Nanobody design against a predicted HicB family nuclease

Our target is a predicted nuclease of the RNase H fold, HicB family, from Eubacteriales, possibly a single domain of it: MSVLRKQINKSLNSLPEDKLQIIYNHIKAIELSTPVTRRYNVLLEWNDDDDAGFTVTVPSLPGCISQGDTRDEALDNIKEAIECYLQANVIYGENIPDSDKYLGINWVEVTV

Our starting nanobody, numbered sequentially rather than by an antibody scheme, is: QVQLVESGGGLVQAGGSLRLSCAASGRTRGIHTMGWFRQAPGKEREFVAAIIWSDGSTYYADSVKGRFTISRDNAKNTVYLQMNSLKPEDTAVYYCAAANSGYGENFGPNLFDYWGQGTQVTVSS

A model of the two together, with the target as the first chain:
Amino acid sequence: MSVLRKQINKSLNSLPEDKLQIIYNHIKAIELSTPVTRRYNVLLEWNDDDDAGFTVTVPSLPGCISQGDTRDEALDNIKEAIECYLQANVIYGENIPDSDKYLGINWVEVTV
Amino acid sequence: QVQLVESGGGLVQAGGSLRLSCAASGRTRGIHTMGWFRQAPGKEREFVAAIIWSDGSTYYADSVKGRFTISRDNAKNTVYLQMNSLKPEDTAVYYCAAANSGYGENFGPNLFDYWGQGTQVTVSS
């Protein structure tokens, strides 16, 4: 923990609750202005109906979904959808979810 | 390019009912969410109801819960808003909207990609 972080924590411990609320609001404003990189696993599903294409979902972000005609388009679209999803969380005072741990998915063929 | 055309607006007495329709055309295959917004004079456009295209899940603003019902036609590309127990406060221009993506239970107007021209609903006392 840096010296500055220790100094901030010490100061916070001595503040009354009404002052802590003011500090919290300022921290939220700074968070809105400071970019952070997060990583989320996405699932691509190919739909082979008349309007063939990819559906993309984000398991760790319930209801975050998009589509694309190609894999690259679907990935671009879900990136934009995730950004909007997370911005809505910030606007409503919720935390941005932590980055996912990497998840690998593979096919295994068997003959029966 | 999705085009949305609303219909069914009009004048109705308080306590009455009205059914709005929204027909979608063009590249409708990518629509994830359809919904209704309304804007009264001098006010911001506000969320009314939404339906998730794939599973039919529905969401409502608190001000209309129990009075309004959003639904879709099984023949597709059309969404309805059944408005019952109408109040003068429901007077507004009603807009159909559609989105290509889902954002959880977030239904801000900035999250919708396509908009209809609106239909006037007037509820007289």

Every structure here is computed, and every effect on binding is judged from those models rather than measured.

We begin with H32F/G104W, and what it does to predicted binding is weaken it. These substitutions put aromatic side chains into the binder's CDR1 and CDR3 loops. Neither the starting design nor the mutant settles reliably on the target, so we have no contacts to explain the drop.

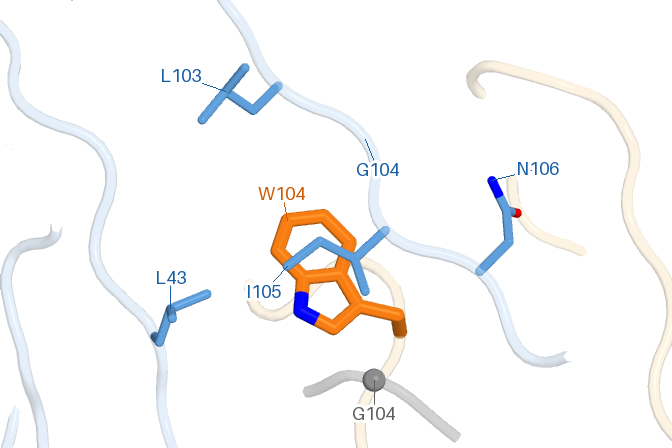
G104W near target Leu43, Ile105 and Asn106, with the earlier binder superimposed; old side chains are gray, new ones orange and target residues blue. Throughout, dashed lines are the polar contacts of just the one model drawn; a bond that most other predictions lack is treated as absent in the text.

The binder with G102V/G104I is a weaker predicted hit than the starting design. Replacing these CDR3 glycines with branched residues should stiffen the loop, but its placement on the target stays uncertain, so we cannot tell whether that is the cause.

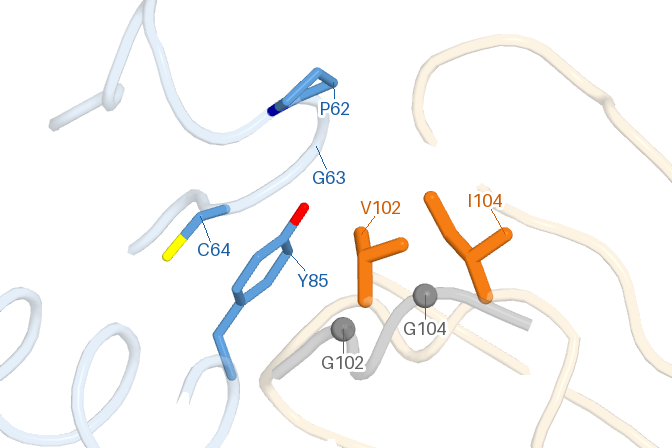
G102V/G104I near target Pro62, Gly63, Cys64 and Tyr85, with the earlier binder superimposed.

Now take G104I alone: predicted binding deteriorates. This one substitution is enough to do harm, although there is still no trustworthy interface to show us why.

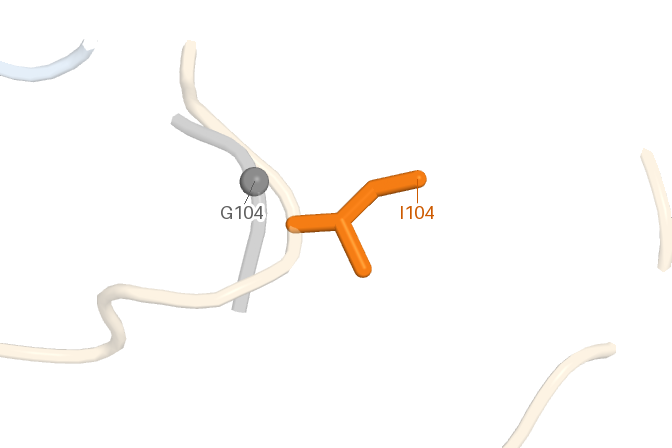
G104I with the earlier binder superimposed and no target residue close enough to draw.

Y103L appears detrimental in the prediction. It exchanges an aromatic ring in CDR3 for a smaller aliphatic group, and again the model cannot place the binder with any certainty. We keep the starting sequence.

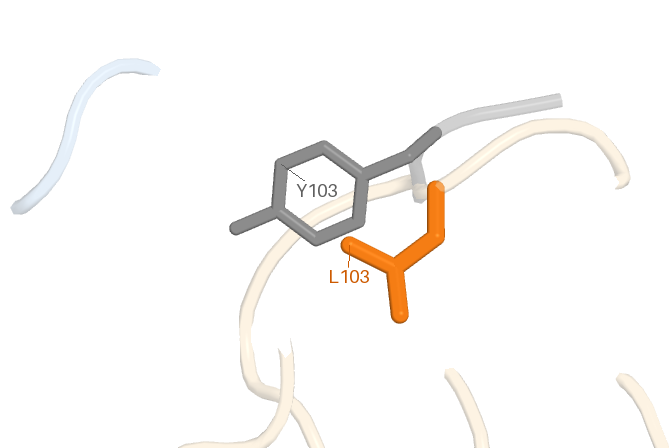
Y103L with the earlier binder superimposed and no target residue close enough to draw.

What G30R/I31R does to predicted binding is strengthen it, and we now have a credible complex. In CDR1, the new Arg30 forms salt bridges with target Asp69 and Glu73, while Arg31 makes no lasting contact. Positive charge plausibly suits this acidic patch, but the substitutions arrive together and we cannot divide the credit. We carry both forward in the best design so far.

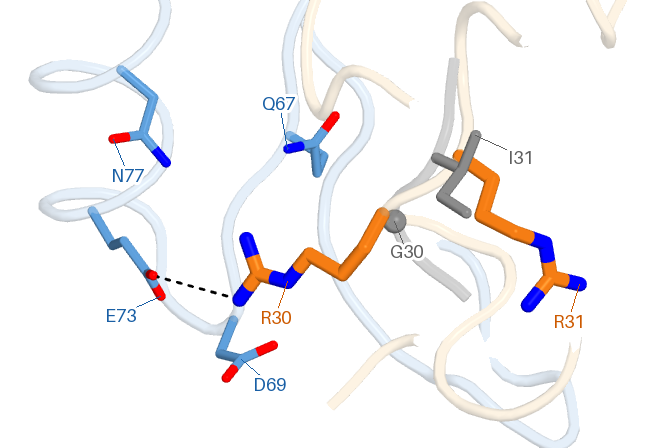
G30R/I31R with target Gln67, Asp69, Glu73 and Asn77.

The binder with Y103D/L111I is a far weaker predicted hit than that design. Before the change, Tyr103 in CDR3 rests against Ala81 and Cys84 on a target helix, and the binder's Leu111 also leans on Cys84. Afterward, the complex is no longer reliably placed. A charged aspartate is probably a poor partner for that nonpolar surface, though reshaping residue 111 may also contribute.

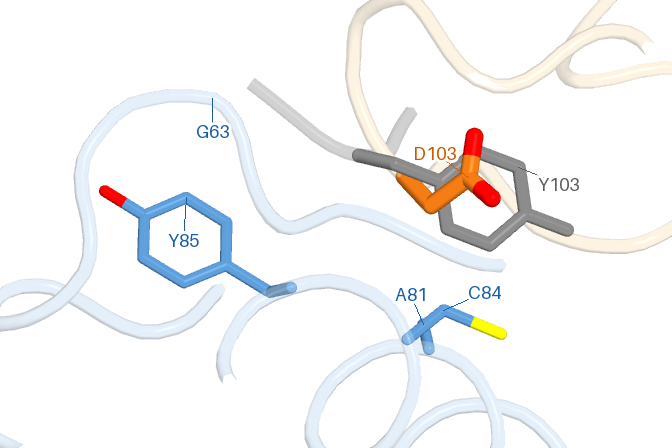
Y103D with target Gly63, Ala81, Cys84 and Tyr85.

Next comes N100H/S101E: predicted binding deteriorates sharply. In the binder's CDR3, the backbone of Asn100 had hydrogen bonded to target Gln67, and Ser101 had nestled against target Ser66 and hydrogen bonded to it. The mutant has no dependable binding arrangement. Longer side chains may crowd this target strand, and a glutamate may be unwelcome near an acidic surface, but we cannot separate those effects.

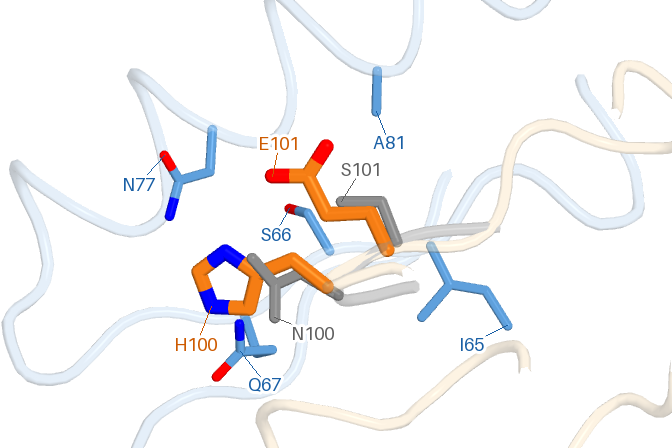
N100H/S101E with target Ile65, Ser66, Gln67, Asn77 and Ala81.

H32S/G104L appears strongly detrimental to modelled binding. The binder's His32 had lain against target Ile65, and its Gly104 had made a main-chain hydrogen bond with the backbone of target Gly63. With serine and leucine there, the model loses confidence in the complex. Every mutant we have seen that replaces Gly104 fares worse, which suggests this close backbone approach needs glycine's small size or flexibility. Shrinking residue 32 may add to the loss.

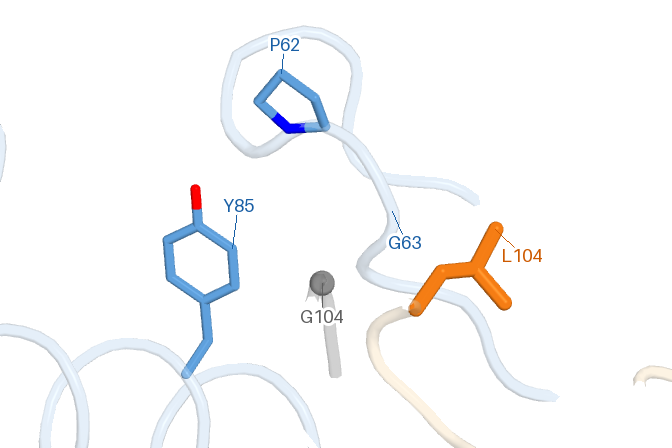
G104L with target Pro62, Gly63 and Tyr85.

What S101A does to predicted binding is weaken it. This is a clean comparison, because it removes only a hydroxyl. Alanine still sits against target Ser66, but the hydrogen bond is gone, so we can reasonably infer that the bond is useful.

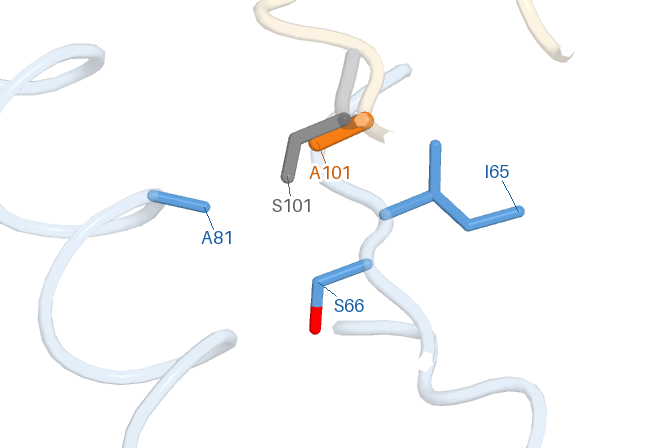
S101A with target Ile65, Ser66 and Ala81.

The binder with W53R is a stronger predicted hit than the best design so far. Neither tryptophan nor arginine at this CDR2 position keeps a contact with the target, so the contacts do not explain the gain. Longer-range attraction to the acidic surface is only a possibility. Arg53 stays, alongside Arg30 and Arg31.

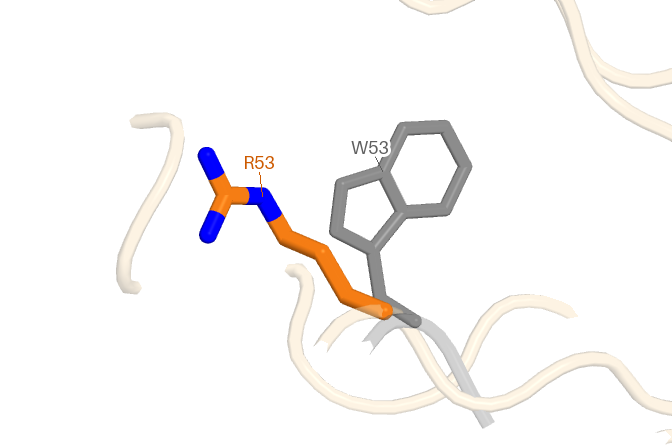
W53R, with no target residue close enough to draw.

Move one position along to S54N: predicted binding holds about steady. The binder's Ser54 has no persistent partner, and asparagine only grazes target Ile65. So marginal a contact seems to add little, and we keep the serine.

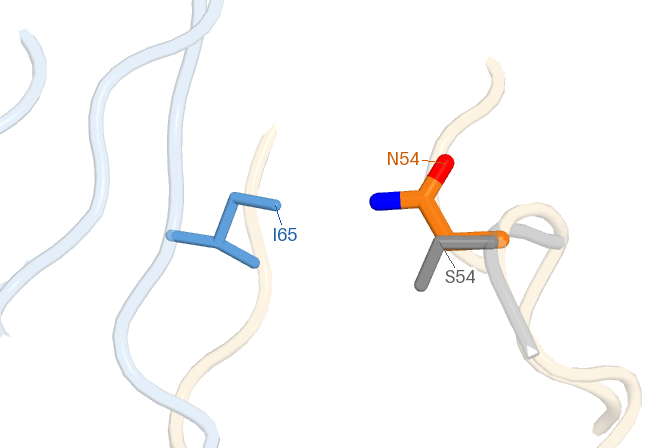
S54N with target Ile65.

S101T appears strongly detrimental in the prediction. Threonine still lies against target Ser66 and also reaches Ala81, but it loses serine's hydrogen bond despite having a hydroxyl of its own. Its extra methyl group may force that hydroxyl into an unsuitable orientation. Notice that touching more of the target need not make a better interface.

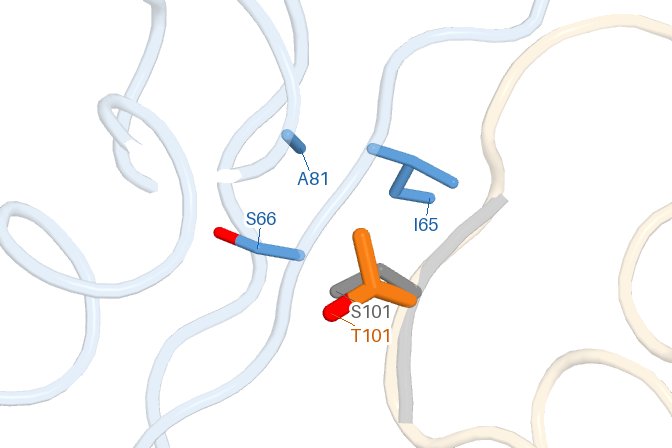
S101T with target Ile65, Ser66 and Ala81, with the earlier binder superimposed.

What R29L/G102D does to predicted binding is weaken it greatly. Arg29 in CDR1 had formed a salt bridge with target Asp49, hydrogen bonded with Asp51 and Thr55, and lain against Asn47, Asp51 and Gln67. Leucine holds on to none of these. In CDR3, Asp102 keeps the backbone hydrogen bond that glycine made with target Ile65, and now presses against that residue too.

The whole binder shifts. Its Arg30 trades target Asp69 and Glu73 for Asp49, its Thr28 and Arg31 meet Asp51, and its His32 leaves Ile65. Losing Arg29's network is a likely cause of the decline, but the added negative charge could share the blame.

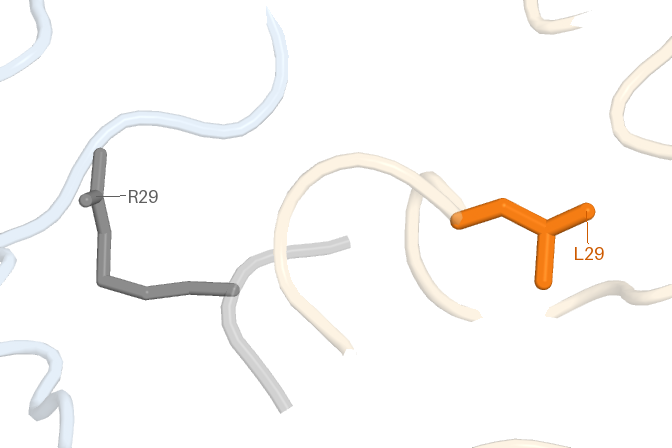
R29L with the earlier binder superimposed and no target residue close enough to draw.

The binder with R30G/S101Q is a much weaker predicted hit than the best design so far. Glycine at position 30 gives up the salt bridges to target Asp69 and Glu73 and merely brushes Gln67. The binder's Arg29 swings from Asp49 over to Asp69. Meanwhile Gln101 stays against target Ser66 without the hydrogen bond. Both loops lose polar interactions, and either loss could matter.

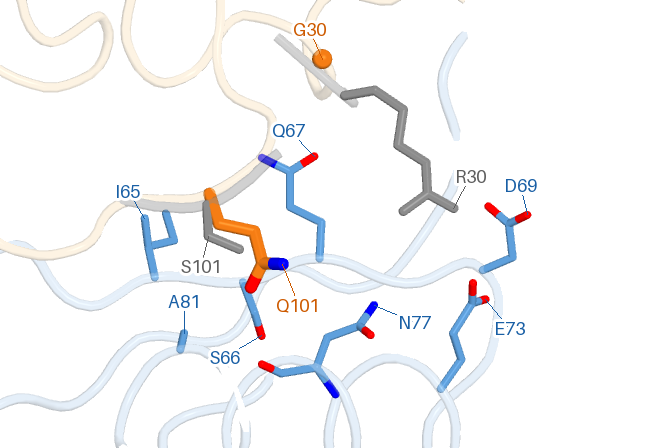
R30G/S101Q with target Ile65, Ser66, Gln67, Asp69, Glu73, Asn77 and Ala81.

Consider H32M: predicted binding deteriorates. Where histidine lay against target Ile65, methionine makes only a glancing contact with Gln67, and CDR1 rearranges around it. The binder's Arg29 gains a salt bridge to target Asp69, the backbone of Arg30 bonds to Asp51, and Arg31 bonds to Asn47. However, binder Arg27 and Thr28 both lose their hold on Asp51. The new contacts apparently fail to make up for the old ones.

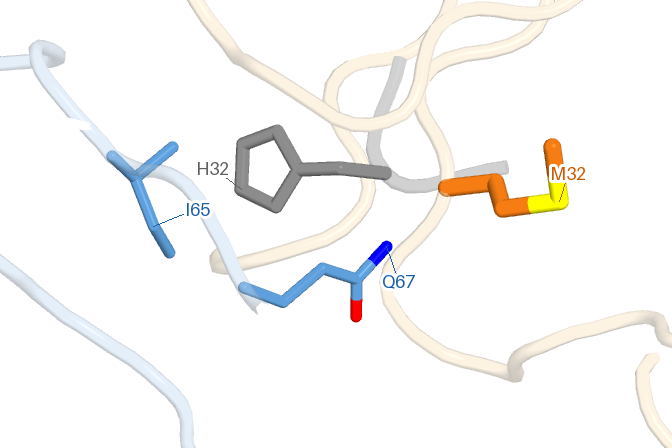
H32M with target Ile65 and Gln67.

R27N/S101T appears highly detrimental to modelled binding. Arg27 in CDR1 had formed salt bridges with target Asp51 and Asp69, and Ser101 had its hydrogen bond to Ser66. The mutant cannot be placed reliably. S101T alone was already very costly, so we cannot pin the drop on R27N, though the added uncertainty is consistent with Arg27 helping to anchor the loop.

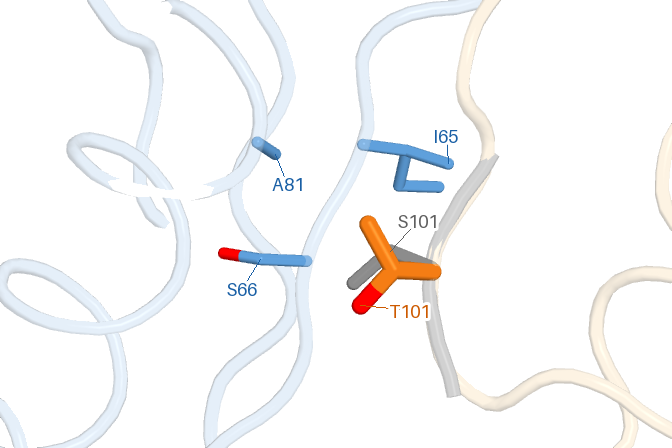
S101T with target Ile65, Ser66 and Ala81.

What R31I/H32M does to predicted binding is strengthen it greatly. Residue 31 returns to its original isoleucine and, like the arginine, has no stable contact with the target. Met32, however, now lies along target Ile65, Ser66 and Gln67, where histidine reached only Ile65. The binder's Arg30 gains a salt bridge to Asp51 and a hydrogen bond to the backbone of Ala52. Its Arg29 settles against Asp49, while Thr28 and Arg29 give up hydrogen bonds with Asp51.

Remember that H32M alone was unfavorable in this same background. The difference is residue 31, so isoleucine there probably shapes the loop in a way that lets methionine lie along the strand. We have not seen R31I alone, and we carry the pair forward together.

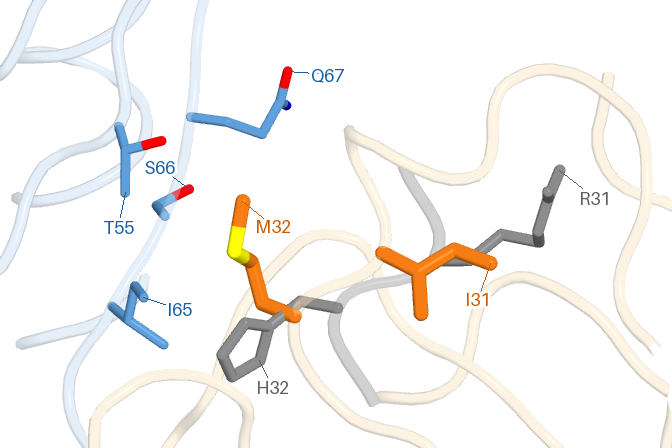
R31I/H32M with target Thr55, Ile65, Ser66 and Gln67.

The binder with N100G/S101M is a weaker predicted hit than this updated design. Asn100 had rested on target Gln67, whereas glycine only skims Ser66 and Gln67. Met101 stretches across target Ser66, Asn77, Glu80 and Ala81, but cannot make serine's hydrogen bond. Elsewhere, binder Arg29 picks up target Asn47, while Arg27 loses its packing against Asp51 and Leu111 leaves Cys84. Broader contact at position 101 does not seem to repay these losses, so we keep Asn100 and Ser101.

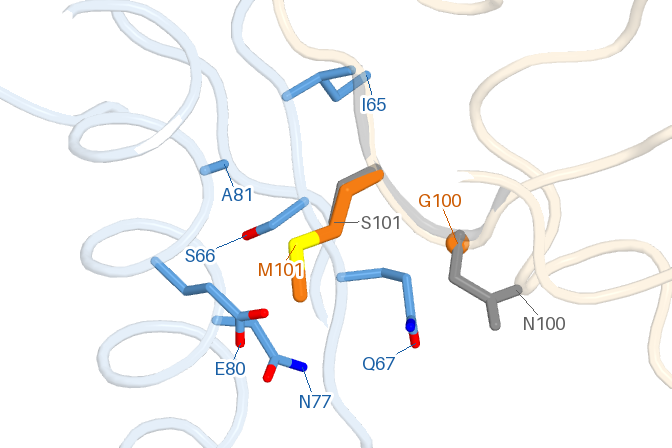
N100G/S101M with target Ile65, Ser66, Gln67, Asn77, Glu80 and Ala81.

The best design overall is therefore the one reached with R31I/H32M. It differs from the start by G30R/H32M/W53R, has a confidently modelled interface, and is predicted to bind far better.

Its sequence is: QVQLVESGGGLVQAGGSLRLSCAASGRTRRIMTMGWFRQAPGKEREFVAAIIRSDGSTYYADSVKGRFTISRDNAKNTVYLQMNSLKPEDTAVYYCAAANSGYGENFGPNLFDYWGQGTQVTVSS

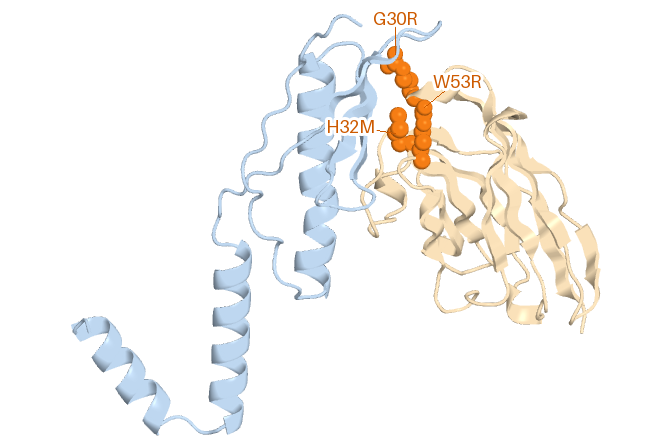
The final complex, with the target in pale blue, the binder in pale orange and the side chains that differ from the start as orange spheres.

So what does this target want from a binder? The predictions favor positive charge in CDR1, where Arg27, Arg29 and Arg30 meet the target's acidic loop residues Asp49, Asp51 and Asp69. Beside them, they favor a flexible nonpolar methionine at position 32, lying along the target strand from Ile65 to Gln67, provided it comes with Ile31. In CDR2, Ile52 rests on target Gly63, and arginine is preferred to tryptophan at position 53 for reasons the contacts do not reveal.

In CDR3, the predictions favor a close backbone fit, with Gly102 bonding to target Ile65, and Tyr103 and Gly104 to target Gly63. Asn100 sits against Gln67, and position 101 wants serine, small and able to hydrogen bond with Ser66. On the target helix, the binder's aromatic Tyr103 covers Ala81 and Cys84, its nonpolar Leu111 joins in at Cys84, and its Asn106 bonds to that residue's backbone.

The predictions argue against replacing Ser101, even with threonine, and against bulk at position 104. Mutants that remove the arginines at 27, 29 or 30, or add acidic residues at 101 to 103, also fare badly, although each of those carries a second substitution that may share the cost.